The starting design is a nanobody that rests against a TrmB family transcriptional regulator from Acidianus, mostly through its CDR3 loop. Every structure and binding effect described here is computed, and none has been measured.

Target: MERESISRYSSVLSTNSGLKVRSDQLIKAIYGLSETDLMVLKALTELNNATANQISKRINVNKSSVIKSLKILNERGFVERSKSRSAGKGRPTFVYTINIQLPSKIREDLKQLAESF

Starting nanobody: QVQLVESGGGVVQPGRSLRLSCAASGSISSFTAVGWYRQAPGKQRELVASIGIKGGITNYADSVKGRFTISRDNSKNTMYLQMNSLKPEDTAVYYCYAVRWPPDGGDLFDADEYWGQGTQVTVSS

The predicted pose of the binder on its target:
């Protein structure tokens, strides 16, 4: 089954008790993320290995807001960063990548939260 | 059902080189990114290198930057990790990894993830 009709939508998670939650709303609530944080994450699934400037241009959000978002996402384990190779030209530029294990990280975190009760 | 198979691991002396290969059973051009992770005894699995299929942008762990090079050959559906100037701290099981998000980047959870079985690299004198 293809996903052609809901390309920009988050998945809907359901329980046997009839609870329905959008996956992106769950992530925002659990991790304290903003809409900008989600836009940055979605951009990184497309770009992979991108600078803050490249992300800023892709989502049309000012660079300072993107940098703030990337810091939060890095602290939460959603993104990783590395210094780009820079032969003597100013400060090194950080290249960000989505944590490519992100789906399993989220599932494991939710499982551990459930087990905390 | 893409399968990833690593080869090229082994035991080498410090300062020597190894080249790891990862053969995919399907086209690698369909992935969002491919990469190599490693896990040393008693340590967490860590990203070593990755390359985005679109744009070819690479990312390296600081500990390997300048010594390791990731590359790919789309015609052979194979990716490589050239490991030069090997050190004892590079000793680990190396895993090939690939991920594919839907073309329109919709759902963060809806990624296809593929792991190889791992190949041992041991650097000892």

Residues are numbered sequentially along each chain, without an antibody scheme. In CDR3, Tyr97 and Val99 lean on target Ile100, while Trp101, Leu108 and Phe109 cover a largely hydrophobic, helical surface. Binder Asp110 and Glu113 form salt bridges with target Arg3 and Arg107, respectively. CDR2 contributes Ile57.

The first mutant, D107E, is predicted to be neutral, so the start remains the running best. Asp107 hydrogen-bonds to the backbone and side chain of target Ser11, whereas the longer glutamate only rests against it. Those bonds seem to count for little here.

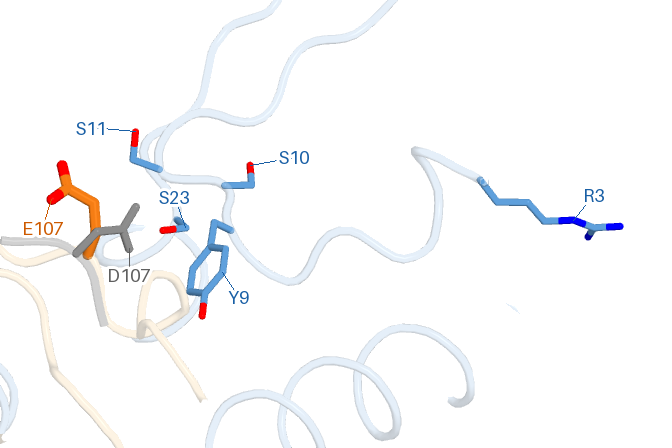
D107E near target Tyr9, Ser10 and Ser11, with the old side chain gray, the new one orange and target residues blue. Only one of the repeated predictions is pictured each time, with dashes for its possible hydrogen bonds; the description keeps to bonds found in a majority of the models.

I57L ranks level with the start and is set aside. Isoleucine contacts target Asn49 and Val95, while leucine merely grazes Asn49, suggesting that this edge bears little load in the starting pose.

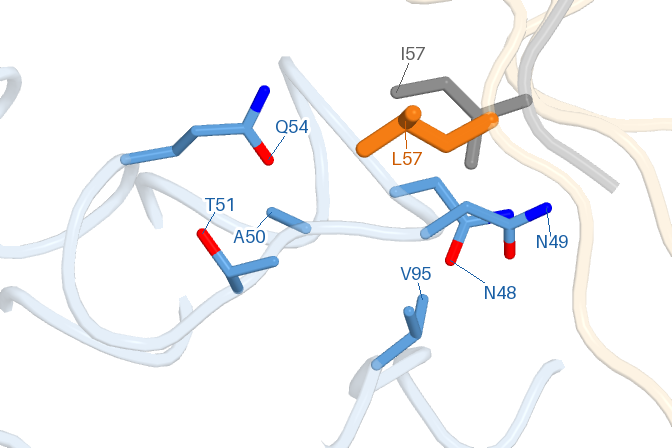
I57L beside target Asn49 and Val95.

W101V+D104L+D110E ranks lower, and the mutant cannot be placed reliably on the target. It removes a large ring from target Thr45, Ile98 and Pro103, swaps an acid near target Glu46 for leucine, and lengthens the partner of target Arg3. Losing the ring is a plausible cause, though the replacements cannot be separated.

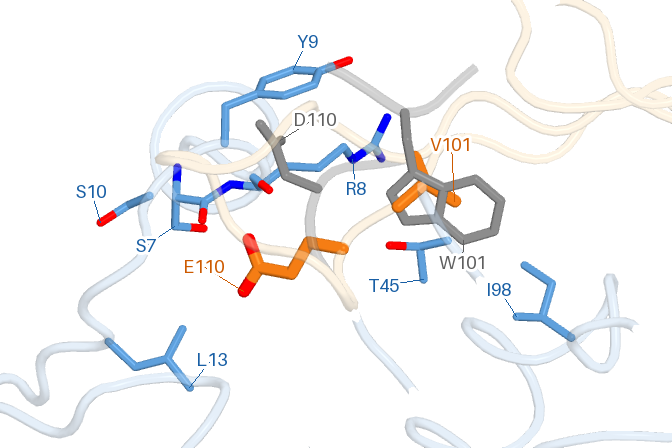
W101V and D110E, with target Tyr9, Thr45 and Ile98.

F109L+A111N is predicted to be strongly beneficial and becomes the running best. Leu109 keeps phenylalanine's contacts with target Ser23, Ile27 and Ile106, adding Leu13 and a backbone hydrogen bond to Arg107. Where alanine only brushed target Pro103, Asn111 lies against it and bonds to the Ile100 backbone. The nanobody shifts, gaining hydrogen bonds from its Ser50 to target Asn49 and losing its Glu113 salt bridge. Either replacement, or both, could drive the gain.

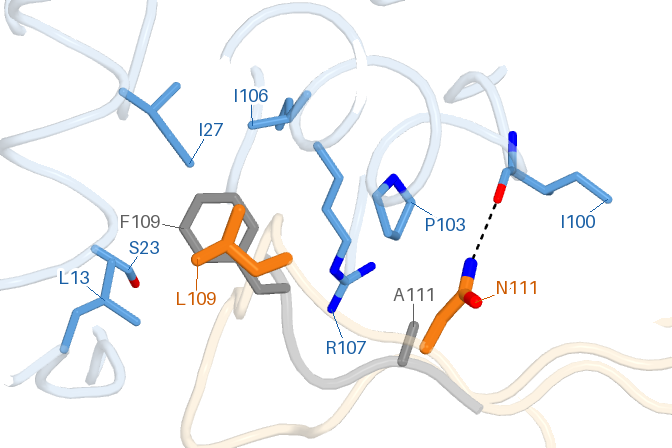
F109L+A111N among target Leu13, Ile27, Ile100, Pro103 and Ile106.

For G52D, the predicted effect is strongly negative. Glycine sits lightly against target Leu47, Asn48 and Asn49. Aspartate bonds to Asn49 and reaches Thr97, but the pose moves and binder Ser50 loses its bonds to Asn49. There may be no room for this side chain without displacing its neighbors.

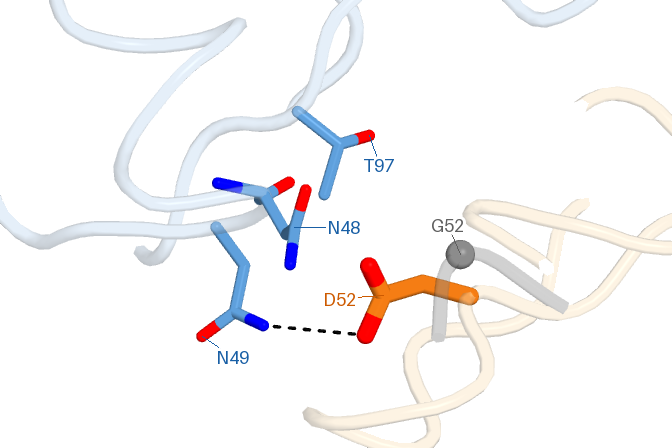
G52D near target Asn48, Asn49 and Thr97, with the old binder laid onto the new pose.

G55Y ranks higher and is carried forward. Glycine hardly reaches target Gln54, whereas tyrosine settles against target Leu47, probably covering exposed hydrophobic surface. Binder Trp101 also picks up target Leu102.

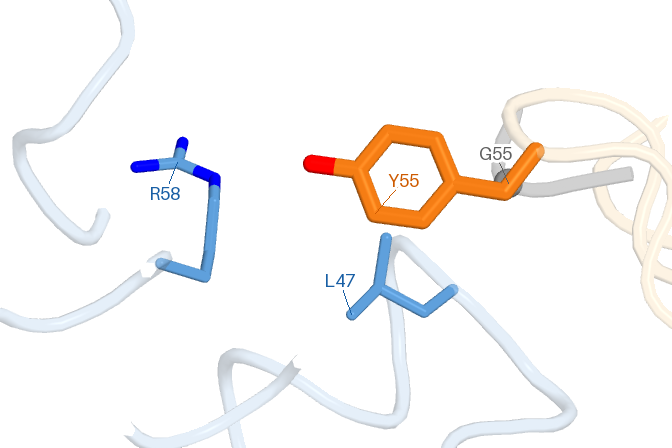
G55Y with target Leu47 and Arg58.

E113V is computed to be favorable and joins the running best. Both side chains only skim target Ile100, and binder Lys54 and Trp101 lose some packing, so the contacts do not explain the gain. Removing an unpaired charge beside a hydrophobic residue may help.

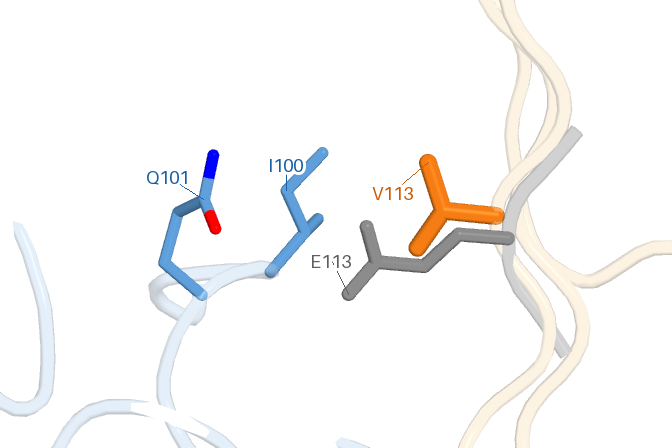
E113V beside target Ile100 and Gln101.

S50G+G106I+N111D ranks far lower. Gly50 gives up the hydrogen bonds to target Asn49, and binder Ile106 makes only glancing contacts around target Ser11. Asp111, lacking asparagine's amide donor, loses the target Ile100 backbone. The pose shifts, and binder Asn59 lets go of target Ser82 and Thr97. With several polar anchors gone together, no single replacement can be blamed.

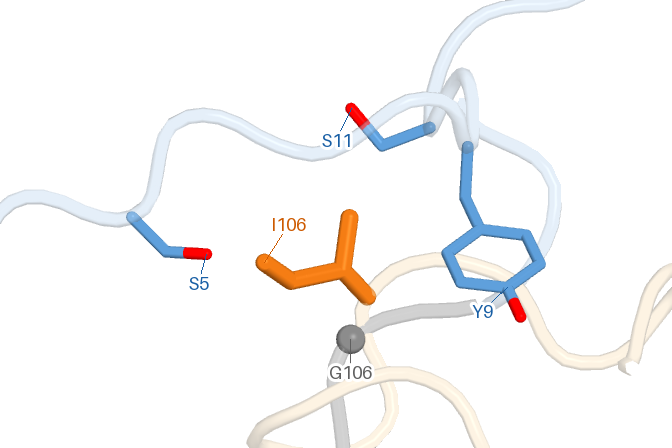
G106I near target Ser5, Tyr9 and Ser11.

W101Y is predicted to be deleterious. Tyrosine still meets target Thr45 and Ile98 but misses Pro103, so tryptophan's larger double ring appears better suited to spanning this patch.

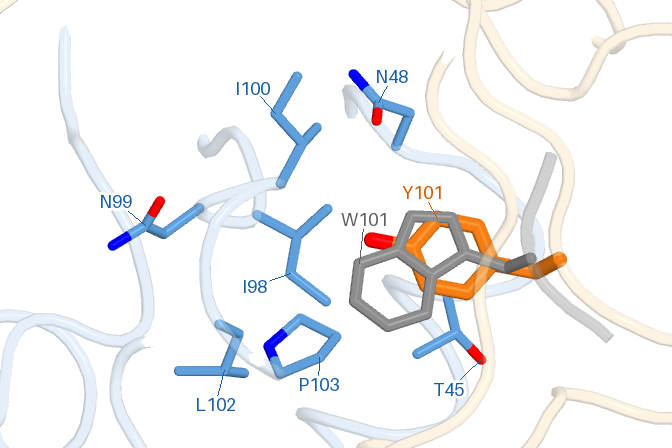
W101Y with target Thr45, Ile98 and Pro103.

The predicted effect of T32N+I57L+D110Q is positive, and all three replacements are kept. Asn32 trades threonine's contact with target Asn48 for hydrogen bonds to the backbone of Thr45 and Glu46, near a helix end. Leu57 retains target Asn49 and adds Ala50 and Val95, while binder position 110 stays peripheral. I57L was neutral in the starting pose, and its share of this gain is unknown.

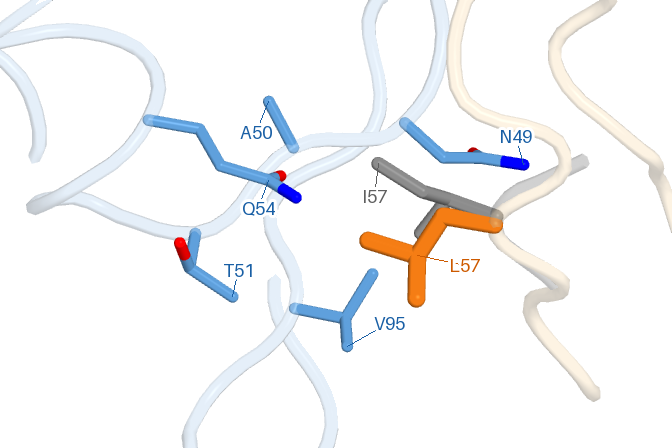
I57L beside target Asn49, Ala50 and Val95.

K54N+L108W is computed to be unfavorable. Asn54 loses lysine's salt bridge to target Glu46 and its contact with Leu47, although a like-charge pairing with Arg58 goes too. Trp108 keeps leucine's target partners, Ile27, Leu41 and Lys42, and adds Leu38, Thr45 and Leu102. The lost bridge may outweigh that extra contact, or the ring may crowd the site.

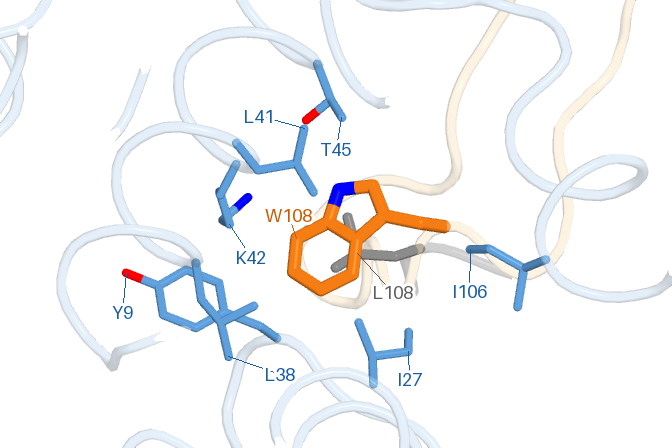
L108W among target Ile27, Leu38, Leu41, Lys42 and Thr45.

Y97M leaves the ranking essentially unchanged and is not adopted. Methionine lies against target Ile100 as tyrosine does, suggesting that a flexible nonpolar chain can stand in for the ring.

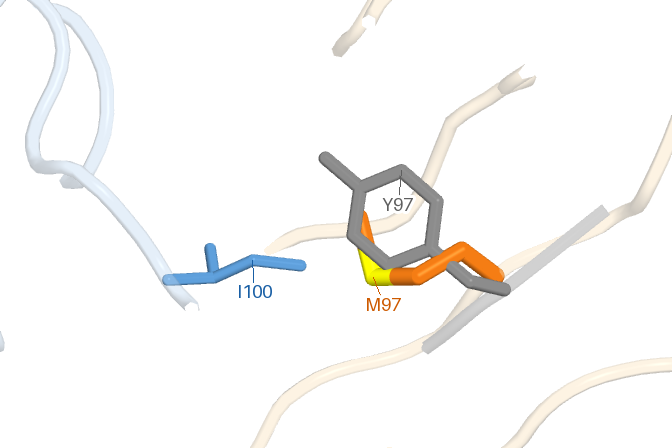
Y97M beside target Ile100.

V34I+L109V is predicted to be neutral, so the running best stands. Neither residue at binder position 34 engages the target steadily. The shorter Val109 keeps target Ser23, Ile27 and Ile106 but loses Leu13 and the bond to Arg107, which appears tolerable in this setting.

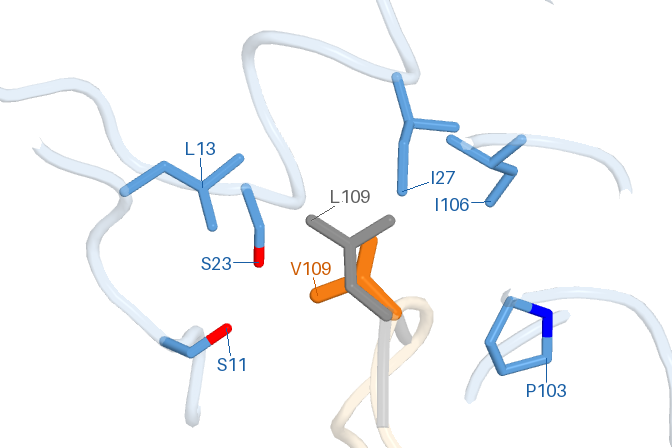
L109V with target Leu13, Ser23, Ile27 and Ile106.

V99H+G106V is computed to be unfavorable. His99 keeps valine's contact with target Ile100 and adds a hydrogen bond to Asn48. Val106 leans on target Tyr9 but lacks glycine's backbone-to-backbone bond with Ser11, and binder Ser50 loses a bond to target Asn49. The loop may need glycine's flexibility, although histidine could also be responsible.

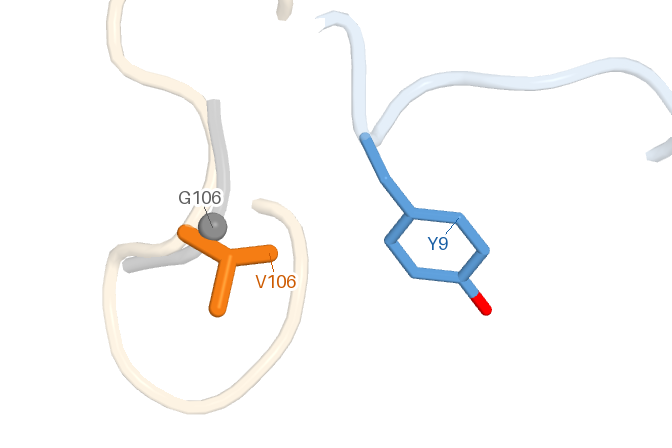
G106V beside target Tyr9.

The mutant V34I+Y97M+L109V ranks lower. Ile34 remains away from the interface and Met97 still meets target Ile100. Val109, however, now misses both target Leu13 and Ile27, despite keeping the Arg107 bond, and binder Asn32 and Lys54 lose packing against target Glu46. Changes tolerated separately may add up to a looser fit.

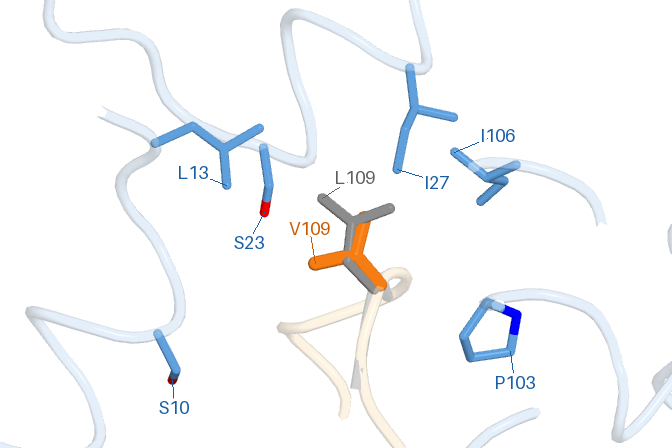
L109V in the triple mutant, with target Leu13, Ser23, Ile27 and Ile106.

S50E+L108D is predicted to be strongly deleterious, and no dependable binding mode emerges. In the running best, Ser50 bonds to target Asn49, and Leu108 nestles against target Ile27, Leu41 and Lys42. Glutamate may be too long for the first site, and aspartate costly to bury in the second.

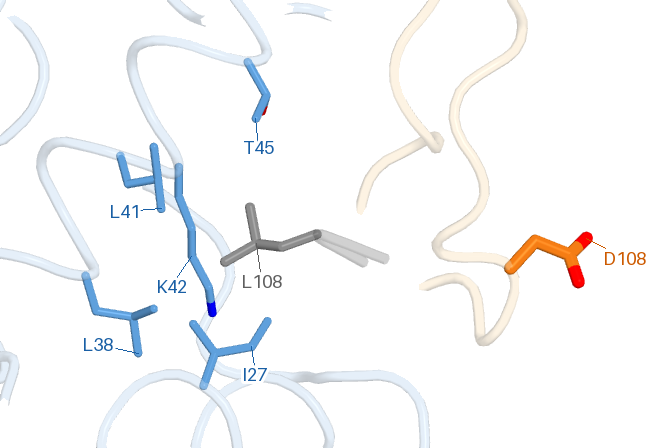
L108D laid onto the earlier design's pose, near target Ile27, Leu41 and Lys42.

With L108H, the predicted effect is negative. The more polar histidine leaves target Ile27 and Leu41 and only brushes Ser11, Lys42 and Thr45. The nanobody shifts, and a new salt bridge from its Asp112 to target Arg8 does not make up the difference. This single replacement suggests that the site prefers an aliphatic side chain.

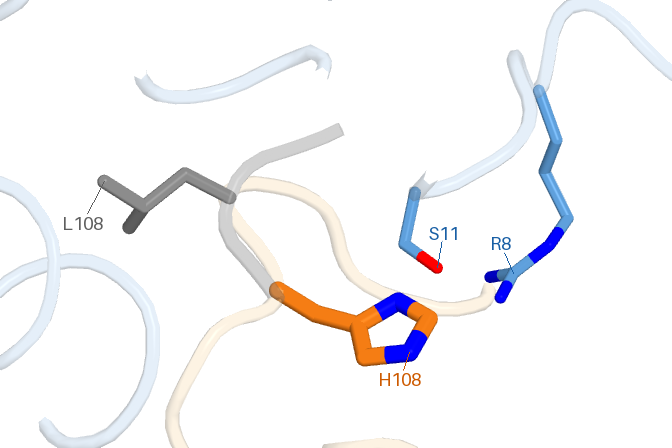
L108H near target Arg8 and Ser11, with the old binder laid onto the new pose.

S50Y+L108N ranks far lower, and its position on the target is uncertain. A bulky ring replaces the small serine bonded to target Asn49, while a polar amide replaces the leucine against target Ile27 and Leu41. Crowding at one site, lost hydrophobic contact at the other, or both could account for the drop.

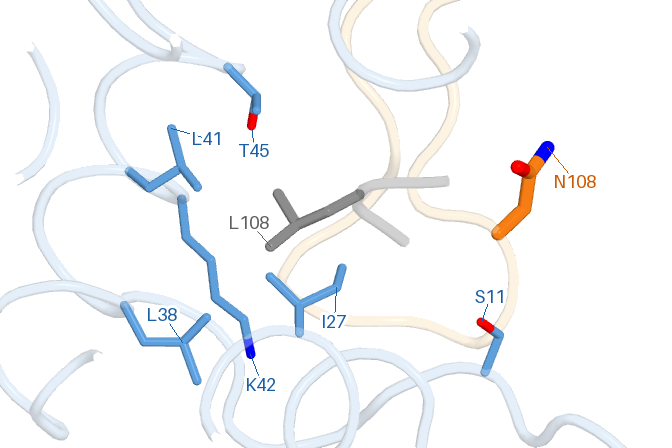
L108N laid onto the earlier design's pose, near target Ile27, Leu41 and Lys42.

The best design overall carries T32N+G55Y+I57L+F109L+D110Q+A111N+E113V. It ranks far higher than the start, and its interface is predicted with confidence.

Final nanobody: QVQLVESGGGVVQPGRSLRLSCAASGSISSFNAVGWYRQAPGKQRELVASIGIKYGLTNYADSVKGRFTISRDNSKNTMYLQMNSLKPEDTAVYYCYAVRWPPDGGDLLQNDVYWGQGTQVTVSS

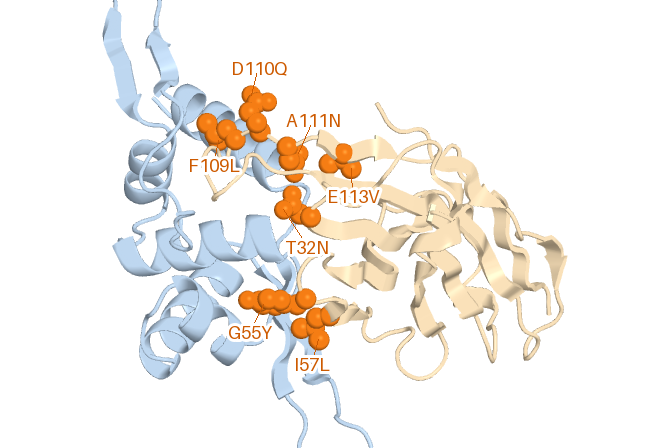
The whole final complex, with the target pale blue, the binder pale orange and the side chains that differ from the start as orange spheres.

Against this target, the predictions favor a CDR3 that covers the hydrophobic helical surface with well-fitted side chains. That means tryptophan at binder position 101 to span target Thr45, Ile98 and Pro103, leucine at 108 against target Ile27 and Leu41, and an aliphatic residue at 109 against target Ile27 and Ile106. Largely nonpolar residues at binder positions 97, 99 and 113 surround target Ile100, whose backbone bonds to binder Asn111.

The predictions also favor a second foothold along target Thr45 to Asn49. Here the binder's small Ser50 and Gly52 appear to let CDR2 sit close, its Asn32 and Lys54 supply hydrogen bonds and a salt bridge, and its Tyr55 and Leu57 cover target Leu47 and Val95. The designs that rank lower advise against polar or charged residues at binder position 108, smaller side chains at 101, bulky or acidic residues at 50, aspartate at 52, and branched residues in place of Gly106. Several of these preferences rest on combined replacements and remain tentative, and even replacements predicted to be neutral apart can be unfavorable together.